# Designing a small binder for a citrate lyase subunit beta-like protein

A β-strand at a binding site poses two chemical problems at once. Its backbone needs hydrogen-bond partners in the right register, and its side chains need neighbours of suitable size and polarity. Our target, a citrate lyase subunit beta-like protein from Cupriavidus basilensis, presents such strands, along with a greasy helical surface and several arginines.

The target sequence: MAAAAIARSYLFVPANRPERFAKANASGAHAVILDLEDAVSDKDKCRARGLLEAYLANGGSGMVRINATQTEWFEGDVRLGREQGVTGIVLPKAESAADVALVARHLRARR

The starting binder, 65 residues long: MKTYKVSLEALINPDGEPSLALMITEEGKEDSIVHLLIAKSLEDLEEQLEKWAKNQDPSVKAVRV

Structure prediction before any mutation:
């Protein structure tokens, strides 16, 4: 109960920096957020998704912030929710419960 | 003086259950530690943000995104 009032610290890693993924997990931070959104330029977002996908396929884990449902990258990004190592998805700029439900479907599809 | 950006995000956990989160990032530091305040309602998040801000250095300023 009281724990819900305490801010949690995450190590924030842009997904176009794969050399930092393993280092982030070894750092002793509480958890890691791998970002495809604001920390990655538009022209790099597809490449970054590929790098992140490879990391997750090789047993990597972390929370992933994907691009908003209104963007061209959302459809590709949200499929990452199906990867075993994803501990949660951060969805920016959600406009409706439908946006959230769509992401939830991908996370549930893993089982 | 430190300035923090605060953004409202949806957080969906591995079983598909959603929460609301405020992501608190230090302006000018793009690859550092971030803080999440997580709750089921905006009212709870606003209360948590107020408490978090109160515990910071008085010179700290939060800017809503």
């Amino acid at each position: 109960m009281a724990a819900a009032a305490i801010a949690r610290s995450y190590l924030f890693v842009p997904a176009n920096r794969p050399e930092r993924f393993a280092k982030a997990n070894a750092s002793g931070a509480h958890a890691v957020i791998l970002d495809l959104e604001d920390a990655v330029s538009d022209k790099d977002k597809c490449r970054a998704r590929g790098l992140l996908e490879a990391y997750l396929a090789n047993g990597g884990s972390g929370m992933v912030r994907i691009n908003a449902t209104q963007t061209e990258w959302f459809e590709g990004d949200v499929r990452l929710g199906r990867e075993q190592g994803v501990t949660g998805i951060v969805l920016p700029k959600a406009e409706s419960a439908a946006d959230v439900a769509l992401v939830a479907r991908h996370l549930r599809a893993r089982r | 003086m430190k300035t923090y950006k605060v953004s409202l995000e949806a957080l969906i956990n591995p079983d598909g259950e959603p929460s609301l989160a405020l992501m608190i990032t230090e302006e000018g530091k793009e690859d550092s530690i971030v803080h999440l305040l997580i709750a089921k309602s905006l009212e709870d998040l606003e209360e948590q943000l107020e408490k978090w801000a109160k515990n910071q250095d008085p010179s700290v300023k939060a800017v809503r995104v």

Every structure here is predicted, and every verdict on binding is computed from those structures, not measured.

At the start, the binder's first strand pairs with target Ile89 and Leu91, while its third strand and the preceding loop pair with target Arg8, Tyr10 and Phe12. Each candidate is made from the best design so far, the incumbent, and compared with it.

## 1. D57H

Given D57H, predicted binding stays about level. This binder loop position makes no lasting target contact as aspartate or histidine, which probably explains the indifference. The incumbent stays.

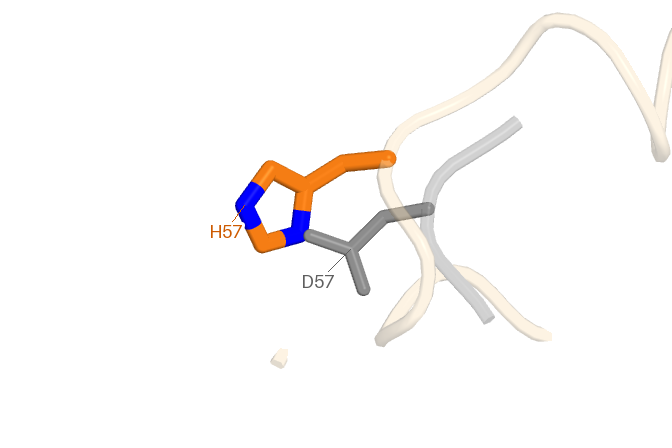
D57H, with the old side chain gray and the new one orange; target residues, blue in these close-ups, are too distant to appear. These views use one predicted model apiece and draw its polar contacts as dashes; the description keeps to bonds found in a majority of the models.

## 2. T25M

Carrying T25M, the binder forms a stronger predicted interaction than the incumbent. Thr25, on its second strand, has no stable contact, whereas methionine reaches target Phe12. A long, flexible, nonpolar side chain suits an aromatic ring, and covering that ring plausibly explains the gain. We carry T25M forward.

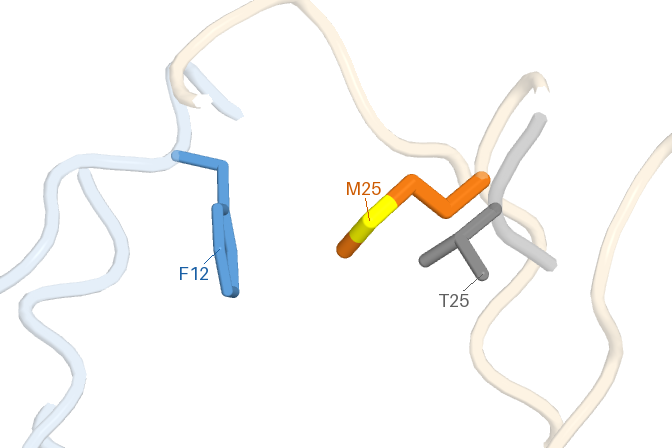
T25M beside target Phe12.

## 3. D15N + H35Y + S41T

With D15N + H35Y + S41T, predicted affinity is roughly retained. Binder Tyr35 rests against target Ala7 and Ser9, giving up histidine's hydrogen bond to the serine. Position 15 still only grazes target Arg108, and position 41 stays unengaged. The incumbent holds.

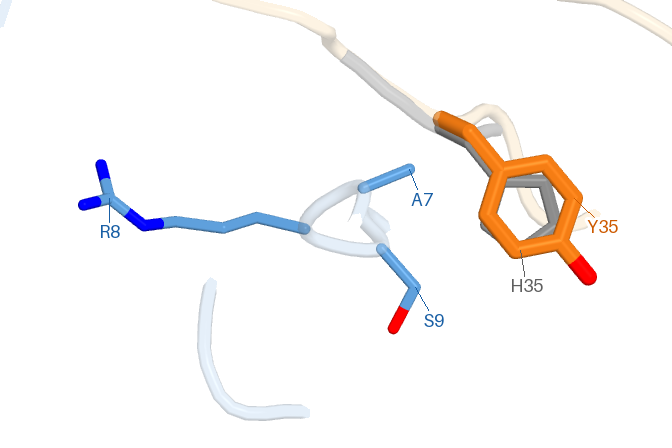
H35Y beside target Ala7, Arg8 and Ser9.

## 4. L36N + Q48Y + K51E

With L36N + Q48Y + K51E, modelled binding goes down sharply. Binder Asn36 keeps the backbone bond to target Arg8 and touches Tyr10, but loses leucine's contact with target Ile33. A polar amide probably suits this greasy spot poorly. However, binder Glu51 also loses lysine's contact with target Ala5, and Tyr48 remains marginal, so the cause is not isolated.

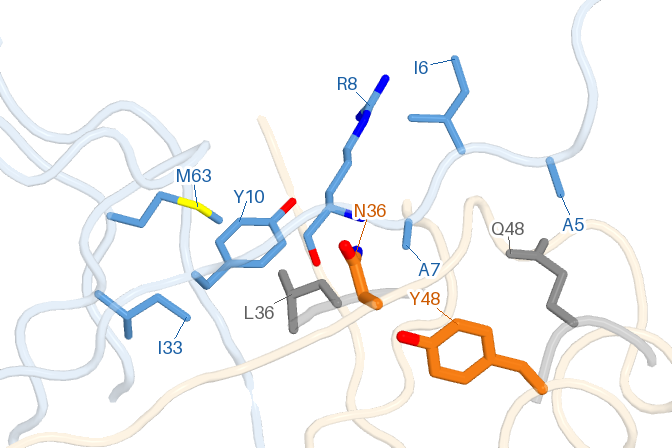
L36N and Q48Y with target residues including Ala5, Tyr10 and Ile33.

## 5. E9D + P14D + W52F

If E9D + P14D + W52F is made, binding is likely to be poorer. Binder Asp9, though shorter, keeps the salt bridge to target Arg65. The backbone of binder Asp14 gains hydrogen bonds to target Thr87 and Arg110, and binder Phe52 settles against target Ala7. These contacts do not explain the decline.

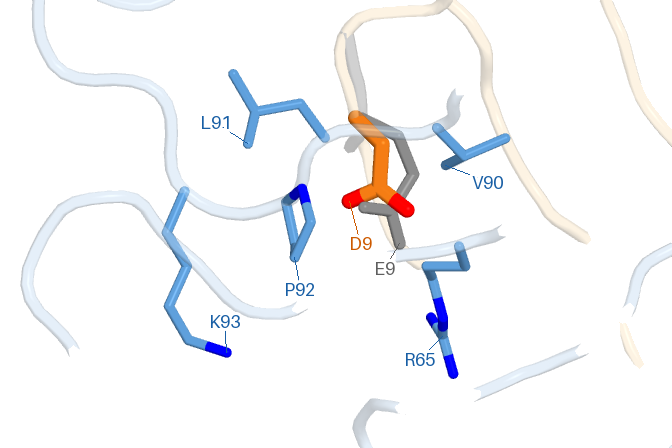
E9D beside target Arg65, Val90 and Pro92.

## 6. H35Q

H35Q on the target is a probable wash. Glutamine keeps the contact with target Ala7 but drops the hydrogen bond to Ser9. Tyrosine also dropped it without evident cost, so that bond seems dispensable. We keep the incumbent.

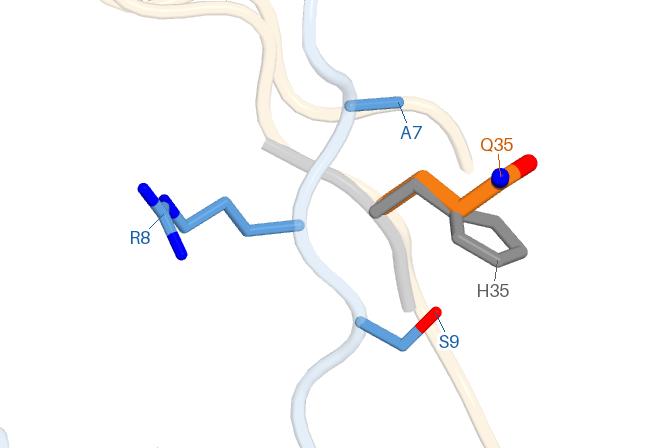
H35Q beside target Ala7, Arg8 and Ser9.

## 7. P18L + D31R + L36I

Given P18L + D31R + L36I, predicted binding drops steeply. Binder Asp31 forms a salt bridge with target Arg20; arginine brings a like charge and makes no sustained contact. Binder Ile36 keeps its nonpolar neighbours but loses the backbone bond to target Arg8, while binder Leu18 touches target Val100 as proline does. Charge reversal is a plausible cause, though not the only one.

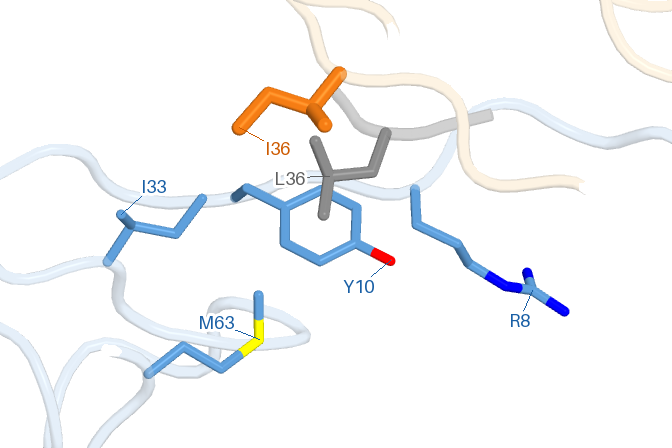
L36I beside target Arg8, Tyr10 and Ile33.

## 8. D15N

Carrying D15N alone, the binder roughly matches the incumbent in predicted binding. Either side chain merely brushes target Arg108, suggesting that this charge contributes little. The edit is not kept.

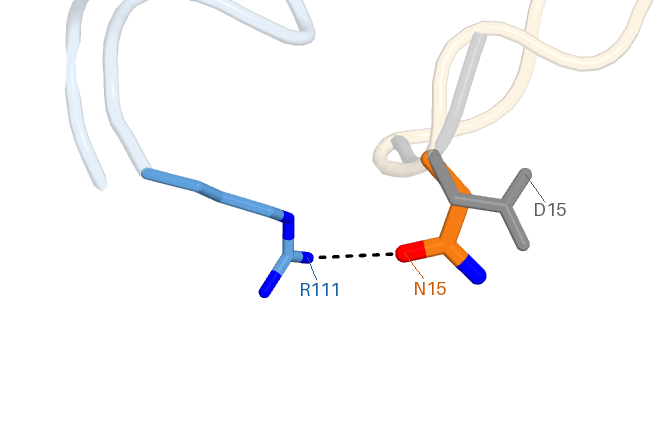
D15N near target Arg111.

## 9. L11R + D31F + L36I

With L11R + D31F + L36I, predicted affinity is diminished. Binder Phe31 touches a broad patch, including target Leu11, Val13 and Arg20, but cannot form the salt bridge. Binder Ile36 keeps its backbone bond this time, yet loses target Ile33. Binder Arg11 puts a charge against target Met63, previously met by leucine. The wider contact apparently fails to offset these changes.

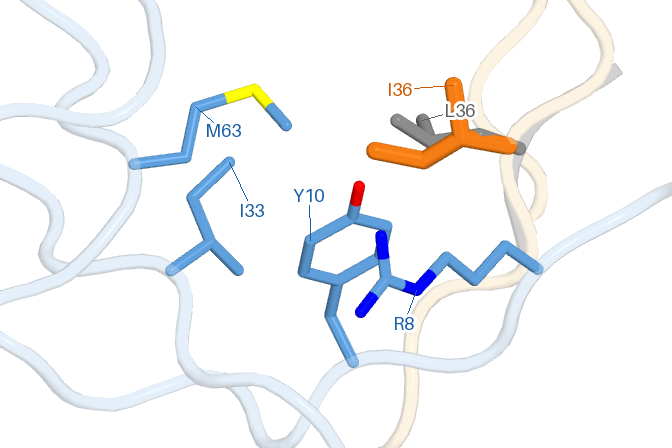
L36I with target Tyr10, Ile33 and Met63.

## 10. S7T + S32V + V34D

With S7T + S32V + V34D, computed binding goes far down. Binder Val34 pairs with the backbone of target Tyr10 and lies against Phe12; aspartate does neither. Binder Val32 touches target Leu11 but loses serine's backbone bond to Phe12, and Thr7 is unengaged. Binder Ile33 now pairs with target Tyr10, suggesting that the strand slips out of register.

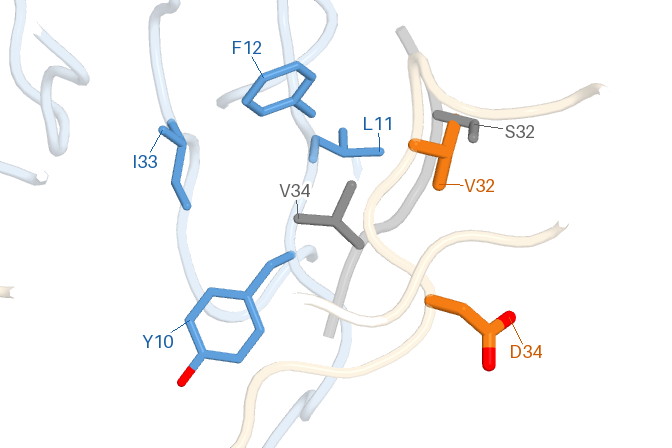
V34D and S32V beside target Tyr10, Leu11 and Phe12.

## 11. P14A + H35Y + A62L

If P14A + H35Y + A62L is made, binding is likely to be better. Binder Ala14 keeps proline's contact with target Thr87 and adds backbone hydrogen bonds to Thr87 and Arg110. Unlike proline, alanine has a backbone NH to donate. Yet Asp14 makes the same bonds in a losing candidate, so they guarantee nothing. Binder Tyr35 lies against target Ser9, and Leu62 makes no lasting contact. All three edits enter the incumbent, with credit unresolved.

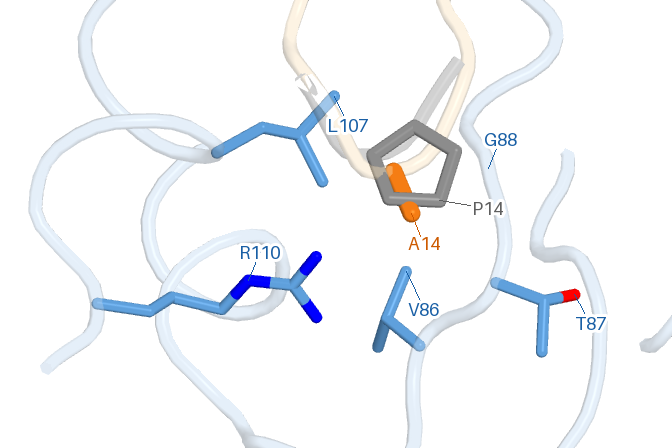
P14A beside target Thr87 and Arg110.

## 12. I38Y

I38Y on the target is a probable impairment. Isoleucine only skims target Arg8, whereas tyrosine lies against it and hydrogen-bonds to target Tyr10. Elsewhere, binder Asp15 gains a salt bridge to target Arg111, while binder Ile33 loses target His30. The larger ring may shift the fit, but the contacts give no clear explanation.

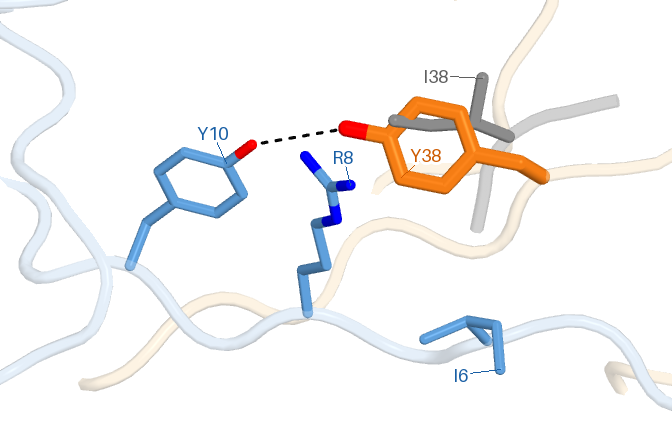
I38Y beside target Arg8 and Tyr10.

## 13. E9L + M25S + S32E

Given E9L + M25S + S32E, predicted binding drops. Binder Leu9 still touches target Val90 and Pro92 but has no charge to pair with Arg65. Binder Ser25 falls short of target Phe12, much as threonine does, while Glu32 preserves the backbone bond there. Either lost contact could matter.

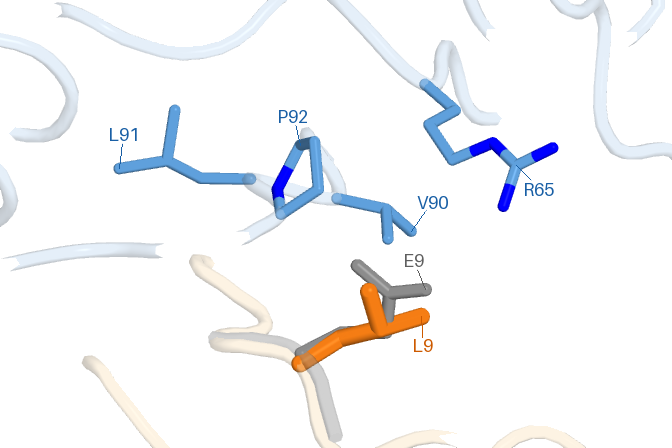
E9L beside target Arg65, Val90 and Pro92.

## 14. D31Q + I33F + L36Y

Carrying D31Q + I33F + L36Y, the binder forms a much weaker predicted interaction. Neutral Gln31 forfeits salt bridges to target Arg17 and Arg20. Binder Phe33 trades target His30 for Ser9, Leu11 and Ala29. Binder Tyr36 extends to target Phe12, which binder Met25 no longer touches. Lost charge pairing and crowding may both contribute.

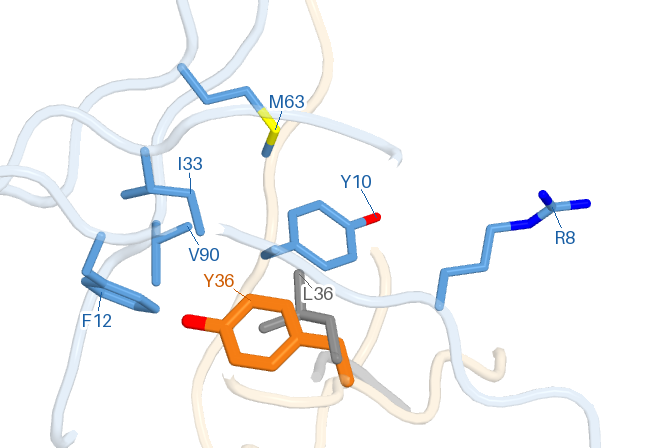
L36Y beside target Tyr10, Phe12 and Ile33.

## 15. E30R + S32G + V63I

With E30R + S32G + V63I, predicted affinity is improved. Binder Arg30 exchanges glutamate's salt bridge with target Arg17 for a hydrogen bond to the backbone of target Asp38. Binder Gly32 retains its backbone bond to target Phe12, which binder Met23 now also touches, and Ile63 stays unengaged. Glycine may let the loop settle more comfortably, but no edit is isolated. We carry all three forward.

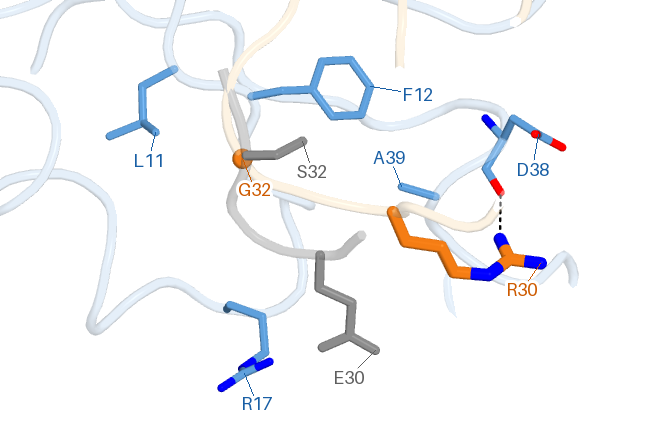
S32G and E30R with target Phe12, Arg17 and Asp38.

## 16. P18L + R30A + L37D

With P18L + R30A + L37D, expected binding goes down heavily. Binder Ala30 cannot reach the backbone of target Asp38, and charged Asp37 keeps little of leucine's contact with target Ala7. Binder Leu18 still meets target Val100, although neighbouring Ile12 of the binder loses it. Any of these could contribute, and the incumbent stays.

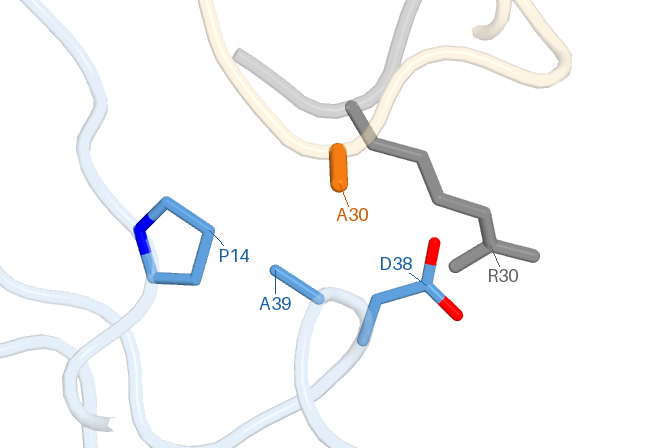
R30A near target Pro14, Asp38 and Ala39.

## What this target asks of a binder

The best design overall is candidate 15: MKTYKVSLEALINADGEPSLALMIMEEGKRDGIVYLLIAKSLEDLEEQLEKWAKNQDPSVKLIRV

It carries P14A + T25M + E30R + S32G + H35Y + A62L + V63I. Its modelled interface is confident, and its predicted binding is far better than the starting design's.

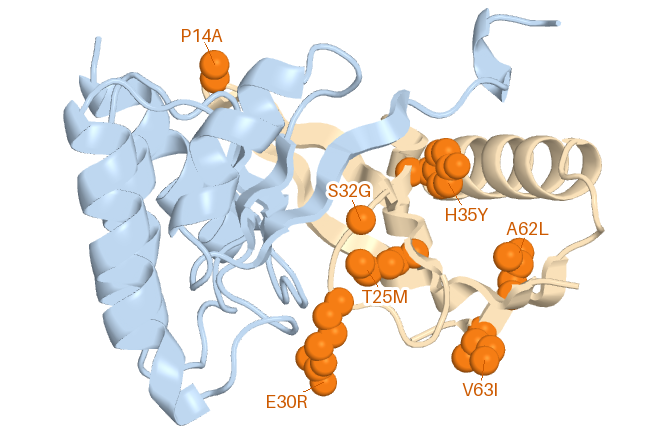
The final complex, with the target pale blue, the binder pale orange and changed side chains as orange spheres.

The predictions favor two stretches of backbone pairing. Binder positions 10, 12 and 14 meet target Leu91, Ile89 and Thr87, while positions 32, 34 and 36 meet target Phe12, Tyr10 and Arg8.

Around these, they favor nonpolar side chains of the right reach. Binder Met25 against target Phe12 is the one gain traced to a single edit. Binder Val34 and Leu36 cover target Tyr10, and binder Ile12, never edited, lies against the target helix from Val100 to Leu107.

Among polar contacts, they favor binder Glu9 and Asp31 opposite target Arg65 and Arg20, and binder Arg30 reaching the target backbone. Small residues suit binder positions 14 and 32, while 15 and 35 appear tolerant.

They disfavor removing those acids, putting polar groups at binder positions 34, 36 or 37, and replacing Pro18 with leucine, though these warnings all come from combined edits. They also disfavor tyrosine at 38, where added contacts come with weaker predicted binding.